Side-chain replacements in a minibinder against a DUF4440 domain-containing protein

The site on this DUF4440 domain-containing protein from Bacteroidota posed a problem of mixed chemistry. Formed mostly by strands, it presented aromatic and aliphatic side chains among charged ones, so a binder had to cover nonpolar surface while leaving each charge with a partner or with access to water. All structures and binding outcomes described here were predicted by computer, and none was measured.

Target sequence: MKQVILLSTAMLLLFGCTKSTFEADKLAIQQAMDNQEQCWSSGDIDGFMSGYWKSDSLRFMGKRGITKGWQTTLDNYKKSYPDKAAMGKLVFEVVSYEPLNPTQMFVTGKWTLLRERDTLGGYYSLIWRKIDGDWKVVFDHTS

Starting binder sequence: SDDDDEFRFSAGNEDESAELARALLAAMRKIAARPGGADDEEDFELIEREYRRYRRRRARRAAQ

Modelled complex:
């Protein structure tokens, strides 16, 4: 009786993990984006950048062109946002999650920067990749 | 200064952003379907070419 119950529980857990991988991946990405919002809004650009793939191959594609590499992207953010007043409060709104394969997710949405003097906003398209058990942004187009 | 704000979000046209997102997604689906062993640099260079091609088409329409 007890062994049958234990086997049934293990079987449900295995099925749950397999069938709910997409939902678990969405949640993990949501949590990573929430952490990015918190870091940015507290003035912590280094913490915000922990959501990005730490690699020379990282692509950030903005209004002014393509930036390659994690370090260059960090340096550019620090140059463009020198203090908390410039950084403001960041709010993400996800519009869609599109699975590409088991380890890659295409995410689109809207961003808002709430600052004392103004409010800025736009759209993003992101490729997230699961790397060593953690989801990281490997490609960022922001408009 | 405004010239140095390459990471500043600018208000974009929602339809234009959606059009680009669909083009990027299509390119990424092709790459994701490829057999393993591909170099990440080659994959992202392909996406960069598709992005630049899209940008050139947009500039041409705007200048017509």
């Amino acid at each position: 009786m007890k062994q049958v119950i234990l086997l049934s529980t293990a079987m449900l857990l295995l099925f749950g993990c397999t069938k709910s991988t997409f939902e678990a991946d969405k949640l993990a990405i949501q949590q990573a984006m929430d952490n990015q919002e918190q870091c940015w809004s507290s003035g912590d650009i280094d913490g915000f950048m922990s959501g990005y793939w730490k690699s020379d191959s990282l692509r950030f594609m903005g209004k002014r062109g393509i930036t390659k590499g994690w370090q260059t992207t960090l340096d550019n953010y620090k140059k463009s946002y020198p203090d908390k007043a410039a950084m403001g409060k960041l709010v993400f709104e996800v519009v869609s999650y599109e699975p590409l394969n088991p380890t890659q997710m295409f995410v689109t949405g809207k961003w808002t920067l709430l600052r004392e003097r103004d409010t800025l906003g736009g759209y993003y398209s992101l490729i997230w990749r699961k790397i060593d058990g953690d989801w990281k942004v490997v490609f960022d187009h922001t408009s | 200064s405004d010239d140095d704000d390459e990471f500043r979000f600018s208000a974009g046209n929602e339809d234009e952003s959606a059009e680009l997102a669909r083009a990027l997604l299509a390119a990424m689906r092709k790459i994701a379907a490829r057999p393993g062993g591909a170099d990440d640099e080659e994959d992202f260079e392909l996406i960069e070419r598709e992005y630049r091609r899209y940008r050139r088409r947009r500039a041409r329409r705007a200048a017509q």

The 64-residue binder met the target with an N-terminal loop and two helices. Each mutant carried one replacement in the binder and was compared with the baseline, meaning the best design up to that point.

The D5E variant was predicted to associate with the target about as readily as the baseline, which was retained. This loop aspartate had no stable partner, and the longer glutamate only grazed target K63.

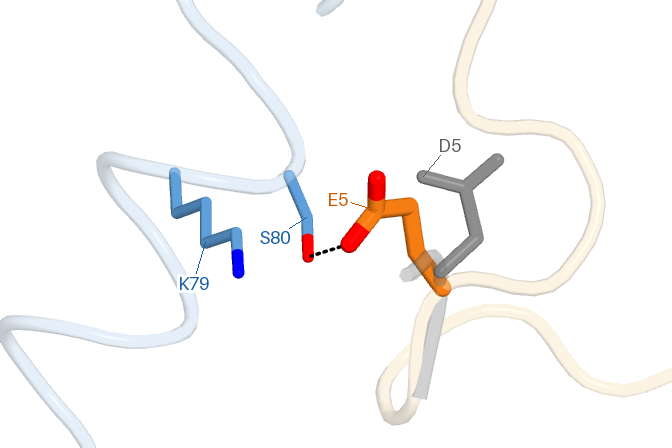
Binder replacement D5E, with the old side chain in gray, the new one in orange, and target K79 and S80 in blue. Throughout, dashed lines are the polar contacts of just the one model drawn; the text counts only contacts that most of the models share.

With E45L in helix 2, the complex was expected to be looser than with the baseline, and the mutant was dropped. The glutamate had only brushed target R59, yet the leucine mutant could not be placed reliably on the target. A negative charge near that arginine may have helped, although so light a contact did not establish this.

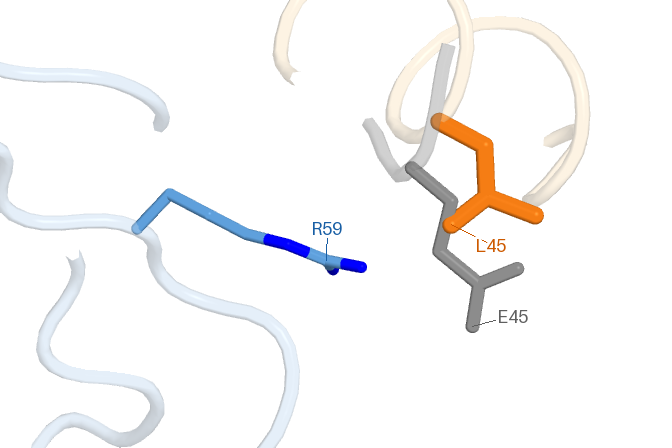
Binder replacement E45L with target R59.

For L25V in helix 1, predicted affinity was lower, so leucine stayed. It had rested against target E98 and F106, whereas the valine mutant had no dependable bound arrangement. Valine is shorter and less suited to a helix, and either property could have contributed.

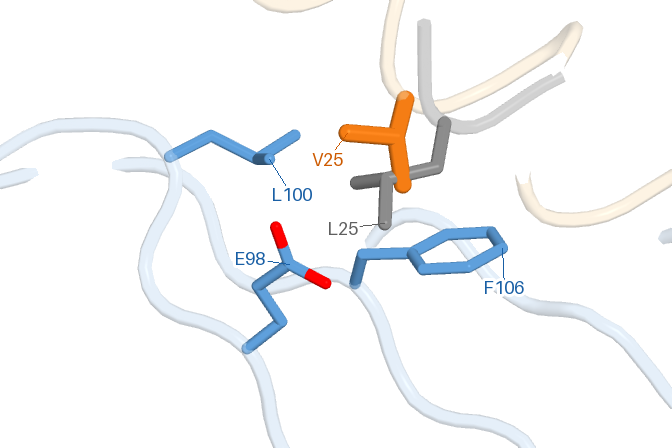
Binder replacement L25V with target E98, L100 and F106.

The loop mutant D2E was modelled as associating about as readily as the baseline and was not kept. Neither acidic side chain made a lasting contact with the target.

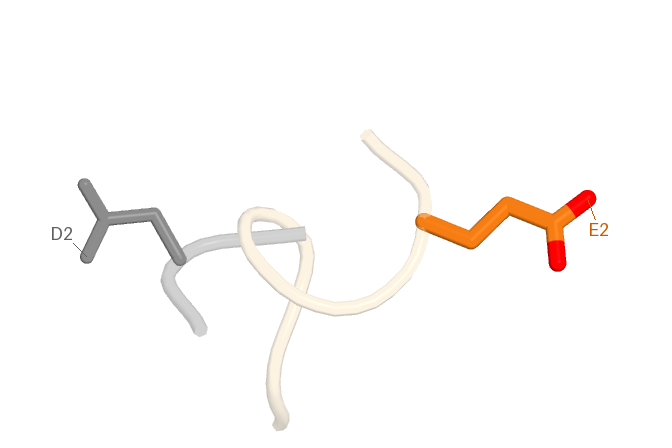
Binder replacement D2E, with the old binder overlaid on the new pose and no target residue near enough to draw.

The binder bearing E14S in helix 1 formed a complex predicted to be about as tight as the baseline's, and glutamate was retained. Serine still lay against target Y123 but lost the hydrogen bond to it, while binder F9 gained contact with target L90. These changes may have offset each other.

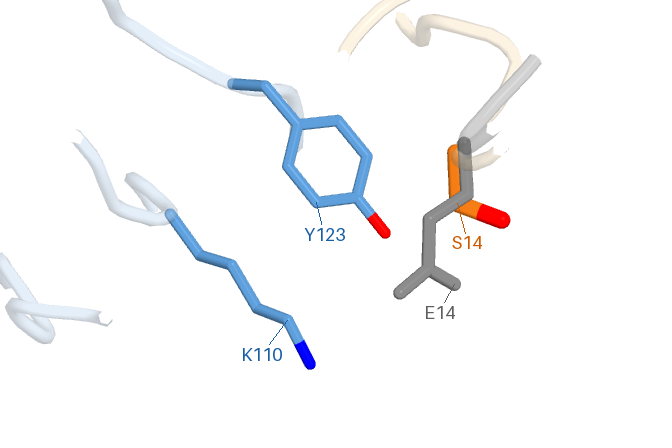
Binder replacement E14S with target K110 and Y123.

For G12L, in the loop just before helix 1, computed affinity was higher, and this mutant became the baseline. Glycine had scarcely reached target Y123, whereas leucine packed against target S143. The binder also shifted: its E14 formed a salt bridge with target K110, its F9 and R52 met target G65 and I66 respectively, and its S17 lost a hydrogen bond to target S143. Leucine adds nonpolar surface and restricts a flexible backbone, so the gain may have come from local packing, the new placement or both.

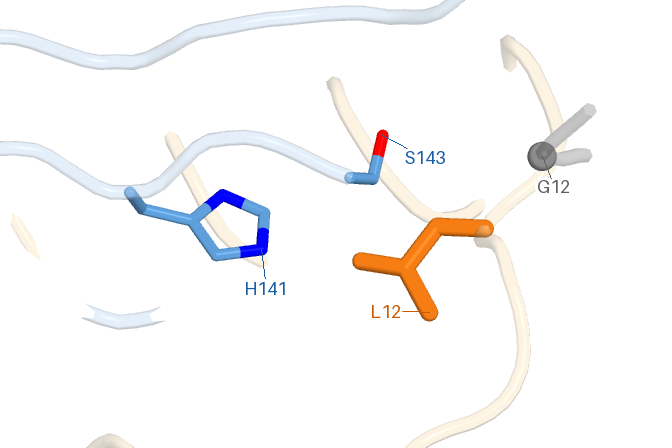
Binder replacement G12L with target H141 and S143.

The F9L variant was predicted to associate about as readily as this new baseline and was set aside. The loop phenylalanine had lain against target G65, and leucine found no steady partner, suggesting that the ring's contact contributed little.

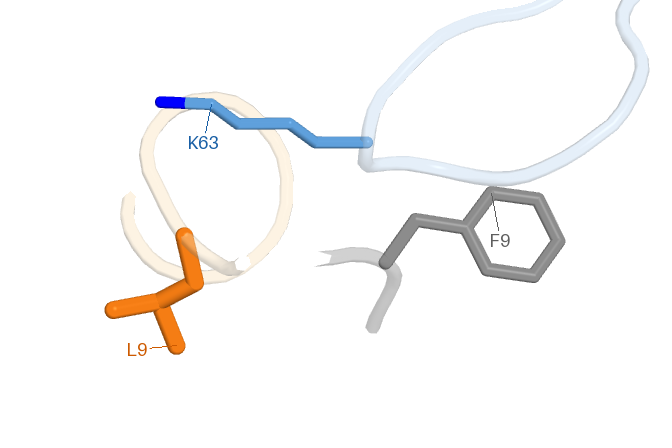
Binder replacement F9L with target K63, the old binder overlaid on the new pose.

With E41D in helix 2, the modelled complex was tighter, and the replacement was carried forward alongside G12L. Aspartate preserved the hydrogen bond to target S57 and the salt bridge with target R59, but gave up the bridge to target K68. Binder E48 also stopped packing against target R59. These losses did not explain the improvement, though the shorter, less flexible acid may have held its remaining partners at a smaller cost in freedom of motion.

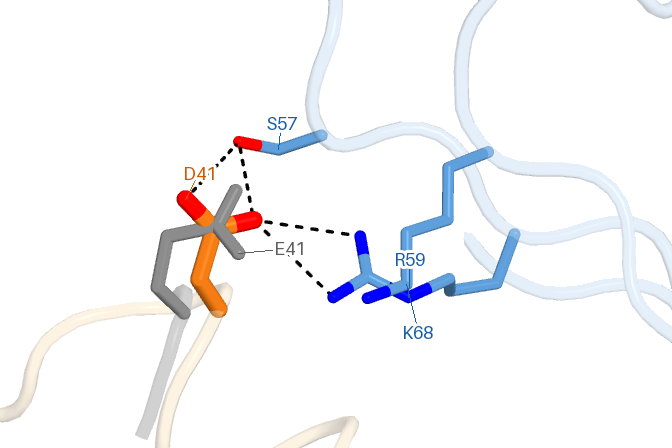
Binder replacement E41D with target S57, R59 and K68.

For S17A in helix 1, predicted affinity was similar, leaving the baseline unchanged. Both residues packed against target Y123. The serine's hydrogen bond to target S143 had already gone, so its hydroxyl probably had little left to contribute.

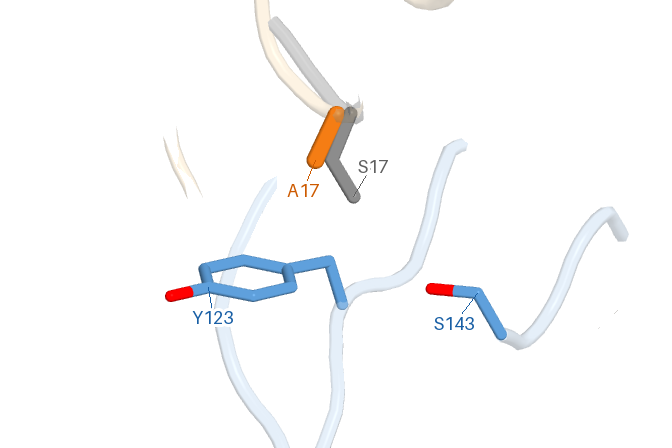
Binder replacement S17A with target Y123 and S143.

When L25V was made in the baseline containing G12L and E41D, the variant was predicted to associate far less readily and was discarded. Valine retained contact with target F106 but not target E98, and binder L12 lost its packing against target S143. Together with the earlier result, this suggested that leucine's reach helped seat helix 1 and the adjoining loop.

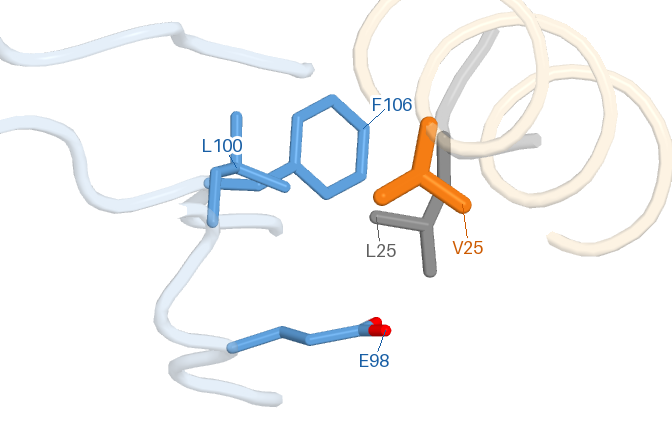
Binder replacement L25V with target E98, L100 and F106.

The complex bearing F7Y was expected to differ little in strength from the baseline's, and phenylalanine stayed. In the starting design this loop residue had packed against target F60, T73, N76 and Y77, but by this stage it had no persistent contact. Tyrosine's added hydroxyl did not create one.

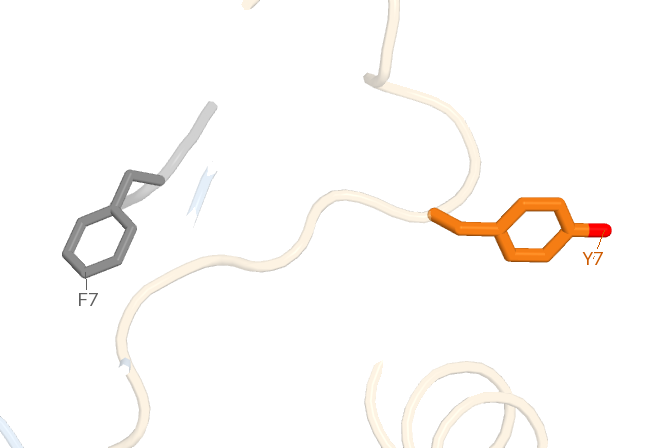
Binder replacement F7Y, with the old binder overlaid on the new pose and no target residue near enough to draw.

For Y51V in helix 2, computed affinity was similar, and the mutant was not adopted. Tyrosine had covered target M61, I66 and H141, and the smaller valine kept all but I66. Neighboring residues may have compensated, since binder E48 gained packing against target M61 and binder R55 formed a hydrogen bond to target H141.

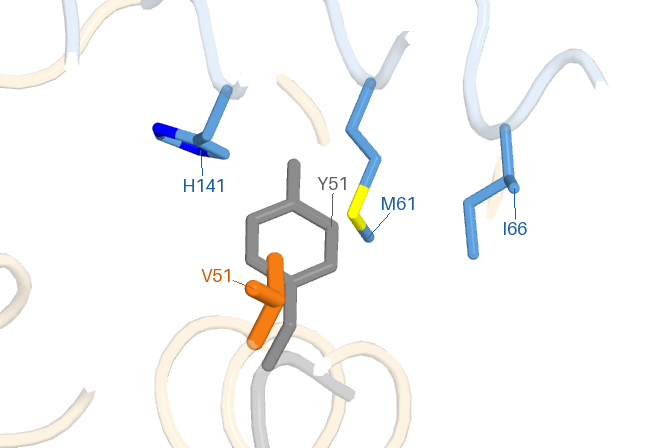
Binder replacement Y51V with target M61, I66 and H141.

The R52Y variant, also in helix 2, was modelled as associating about as readily as the baseline, which again stood. Arginine by now only skimmed target I66, while tyrosine packed against it. Although a ring suits such a nonpolar partner, the closer contact brought no evident benefit.

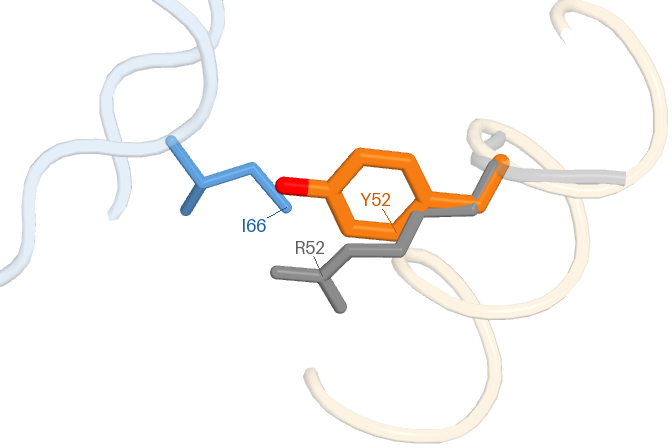
Binder replacement R52Y with target I66.

With A32G in helix 1, the predicted complex was looser, so alanine was kept. Its methyl group had rested on target L100, and glycine made no stable contact. Both the lost packing and glycine's tendency to destabilize helices were plausible causes.

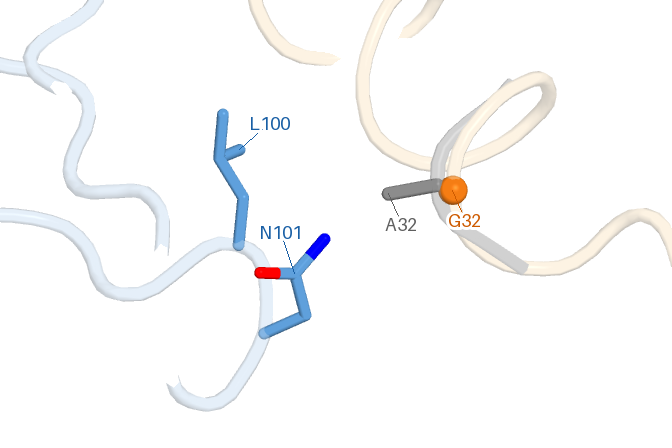
Binder replacement A32G with target L100 and N101.

For D41W in helix 2, predicted affinity was far lower, and the mutant was rejected. Aspartate had engaged target S57 and R59, but no reliable binding geometry emerged with tryptophan. Since both acids had been accommodated here, a bulky, uncharged ring probably fitted this polar patch poorly.

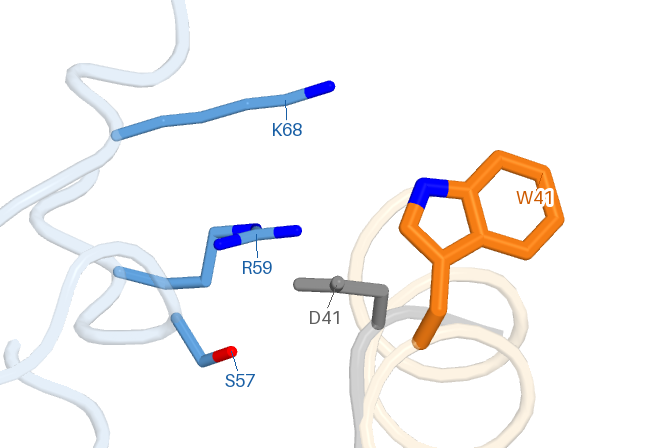
Binder replacement D41W with target S57, R59 and K68.

The R29I variant in helix 1 was expected to associate far less readily than the baseline and was not pursued. Arginine had formed a salt bridge with target E98, whereas isoleucine made only glancing contact with target L100. That marginal nonpolar contact apparently could not replace the charge pair.

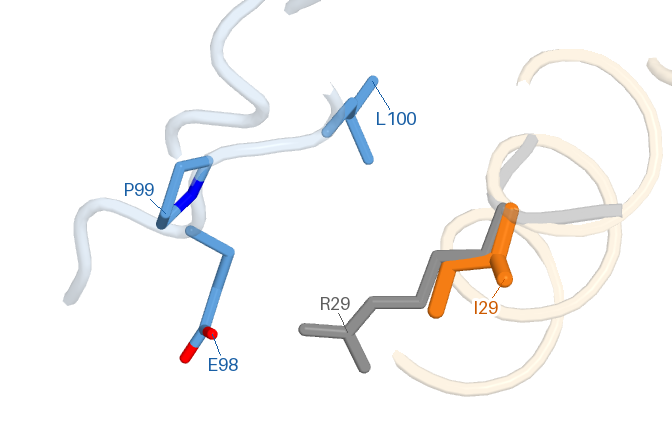
Binder replacement R29I with target E98, P99 and L100.

The binder bearing M28A in helix 1 formed a complex predicted to be tighter, and it became the baseline. Methionine had packed against target L100 and I127. Alanine kept the former and met target F106 in place of the latter, while binder L24 regained contact with target H141. The smaller side chain may have let the helix settle closer to the strands.

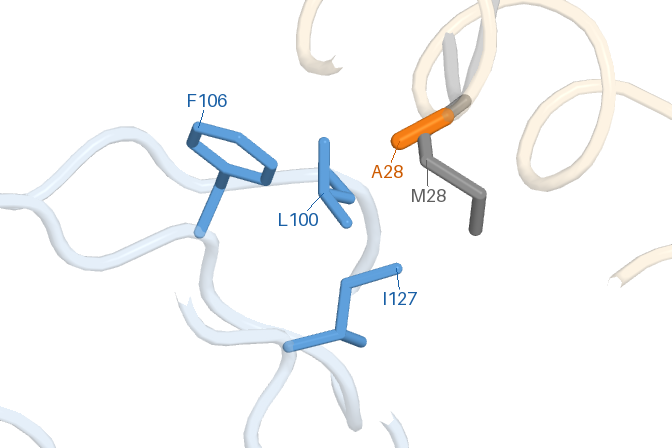
Binder replacement M28A with target L100, F106 and I127.

For S17A, repeated in this baseline, computed affinity was again similar, and serine remained. Either residue lay against target Y123, consistent with a dispensable hydroxyl.

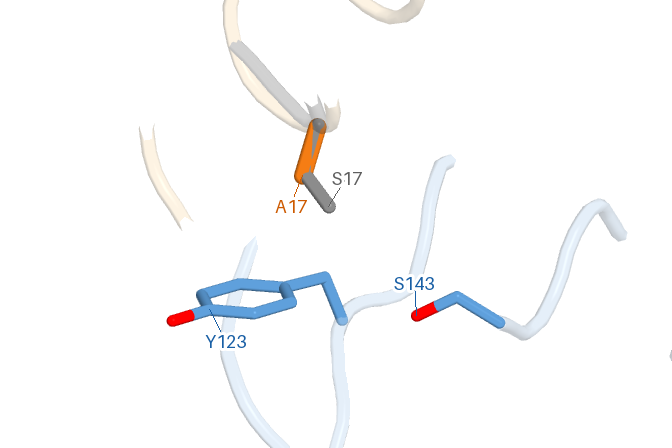
Binder replacement S17A with target Y123 and S143.

The best design overall combined G12L, M28A and E41D. It was predicted to bind far better than the starting design, and its interface was modelled with confidence.

Final binder sequence: SDDDDEFRFSALNEDESAELARALLAAARKIAARPGGADDDEDFELIEREYRRYRRRRARRAAQ

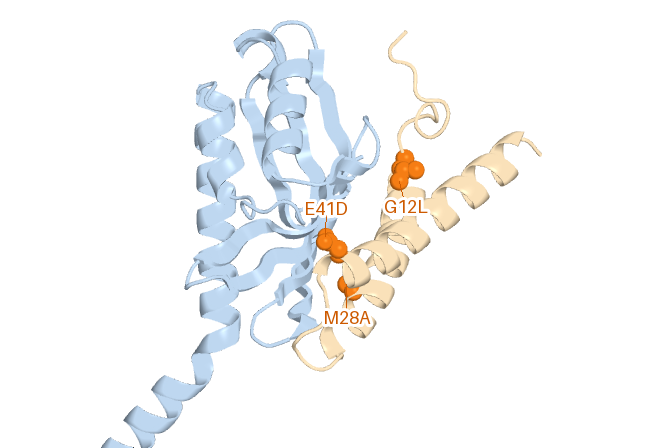
The whole final complex, with the target in pale blue, the binder in pale orange, and the side chains changed by G12L, M28A and E41D as orange spheres.

Taken together, the predictions favored nonpolar side chains of closely matched size along helix 1. Binder L20, L24 and L25 covered the region around target H141 and F106, and binder A28 and A32 sat against target L100. Leucine was preferred to valine at binder position 25, alanine to methionine at 28, and alanine to glycine at 32. In the preceding loop, leucine was preferred to glycine at position 12. On helix 2, binder F44 and I47 covered target F139, although neither was varied, and position 51 accepted either tyrosine or valine against target M61 and H141.

Around this packing, the predictions favored complementary charges, especially binder R29 opposite target E98 and a short acid at binder position 41 beside target S57 and R59. Binder E14, D40 and E48 also paired with target K110, R129 and R59, respectively. The replacements tried at binder positions 2, 5, 7, 9, 17 and 52 made little difference. The changes to avoid were trimming the side chains at binder positions 25 and 32, and exchanging the charges at 29, 41 and 45 for hydrophobic groups.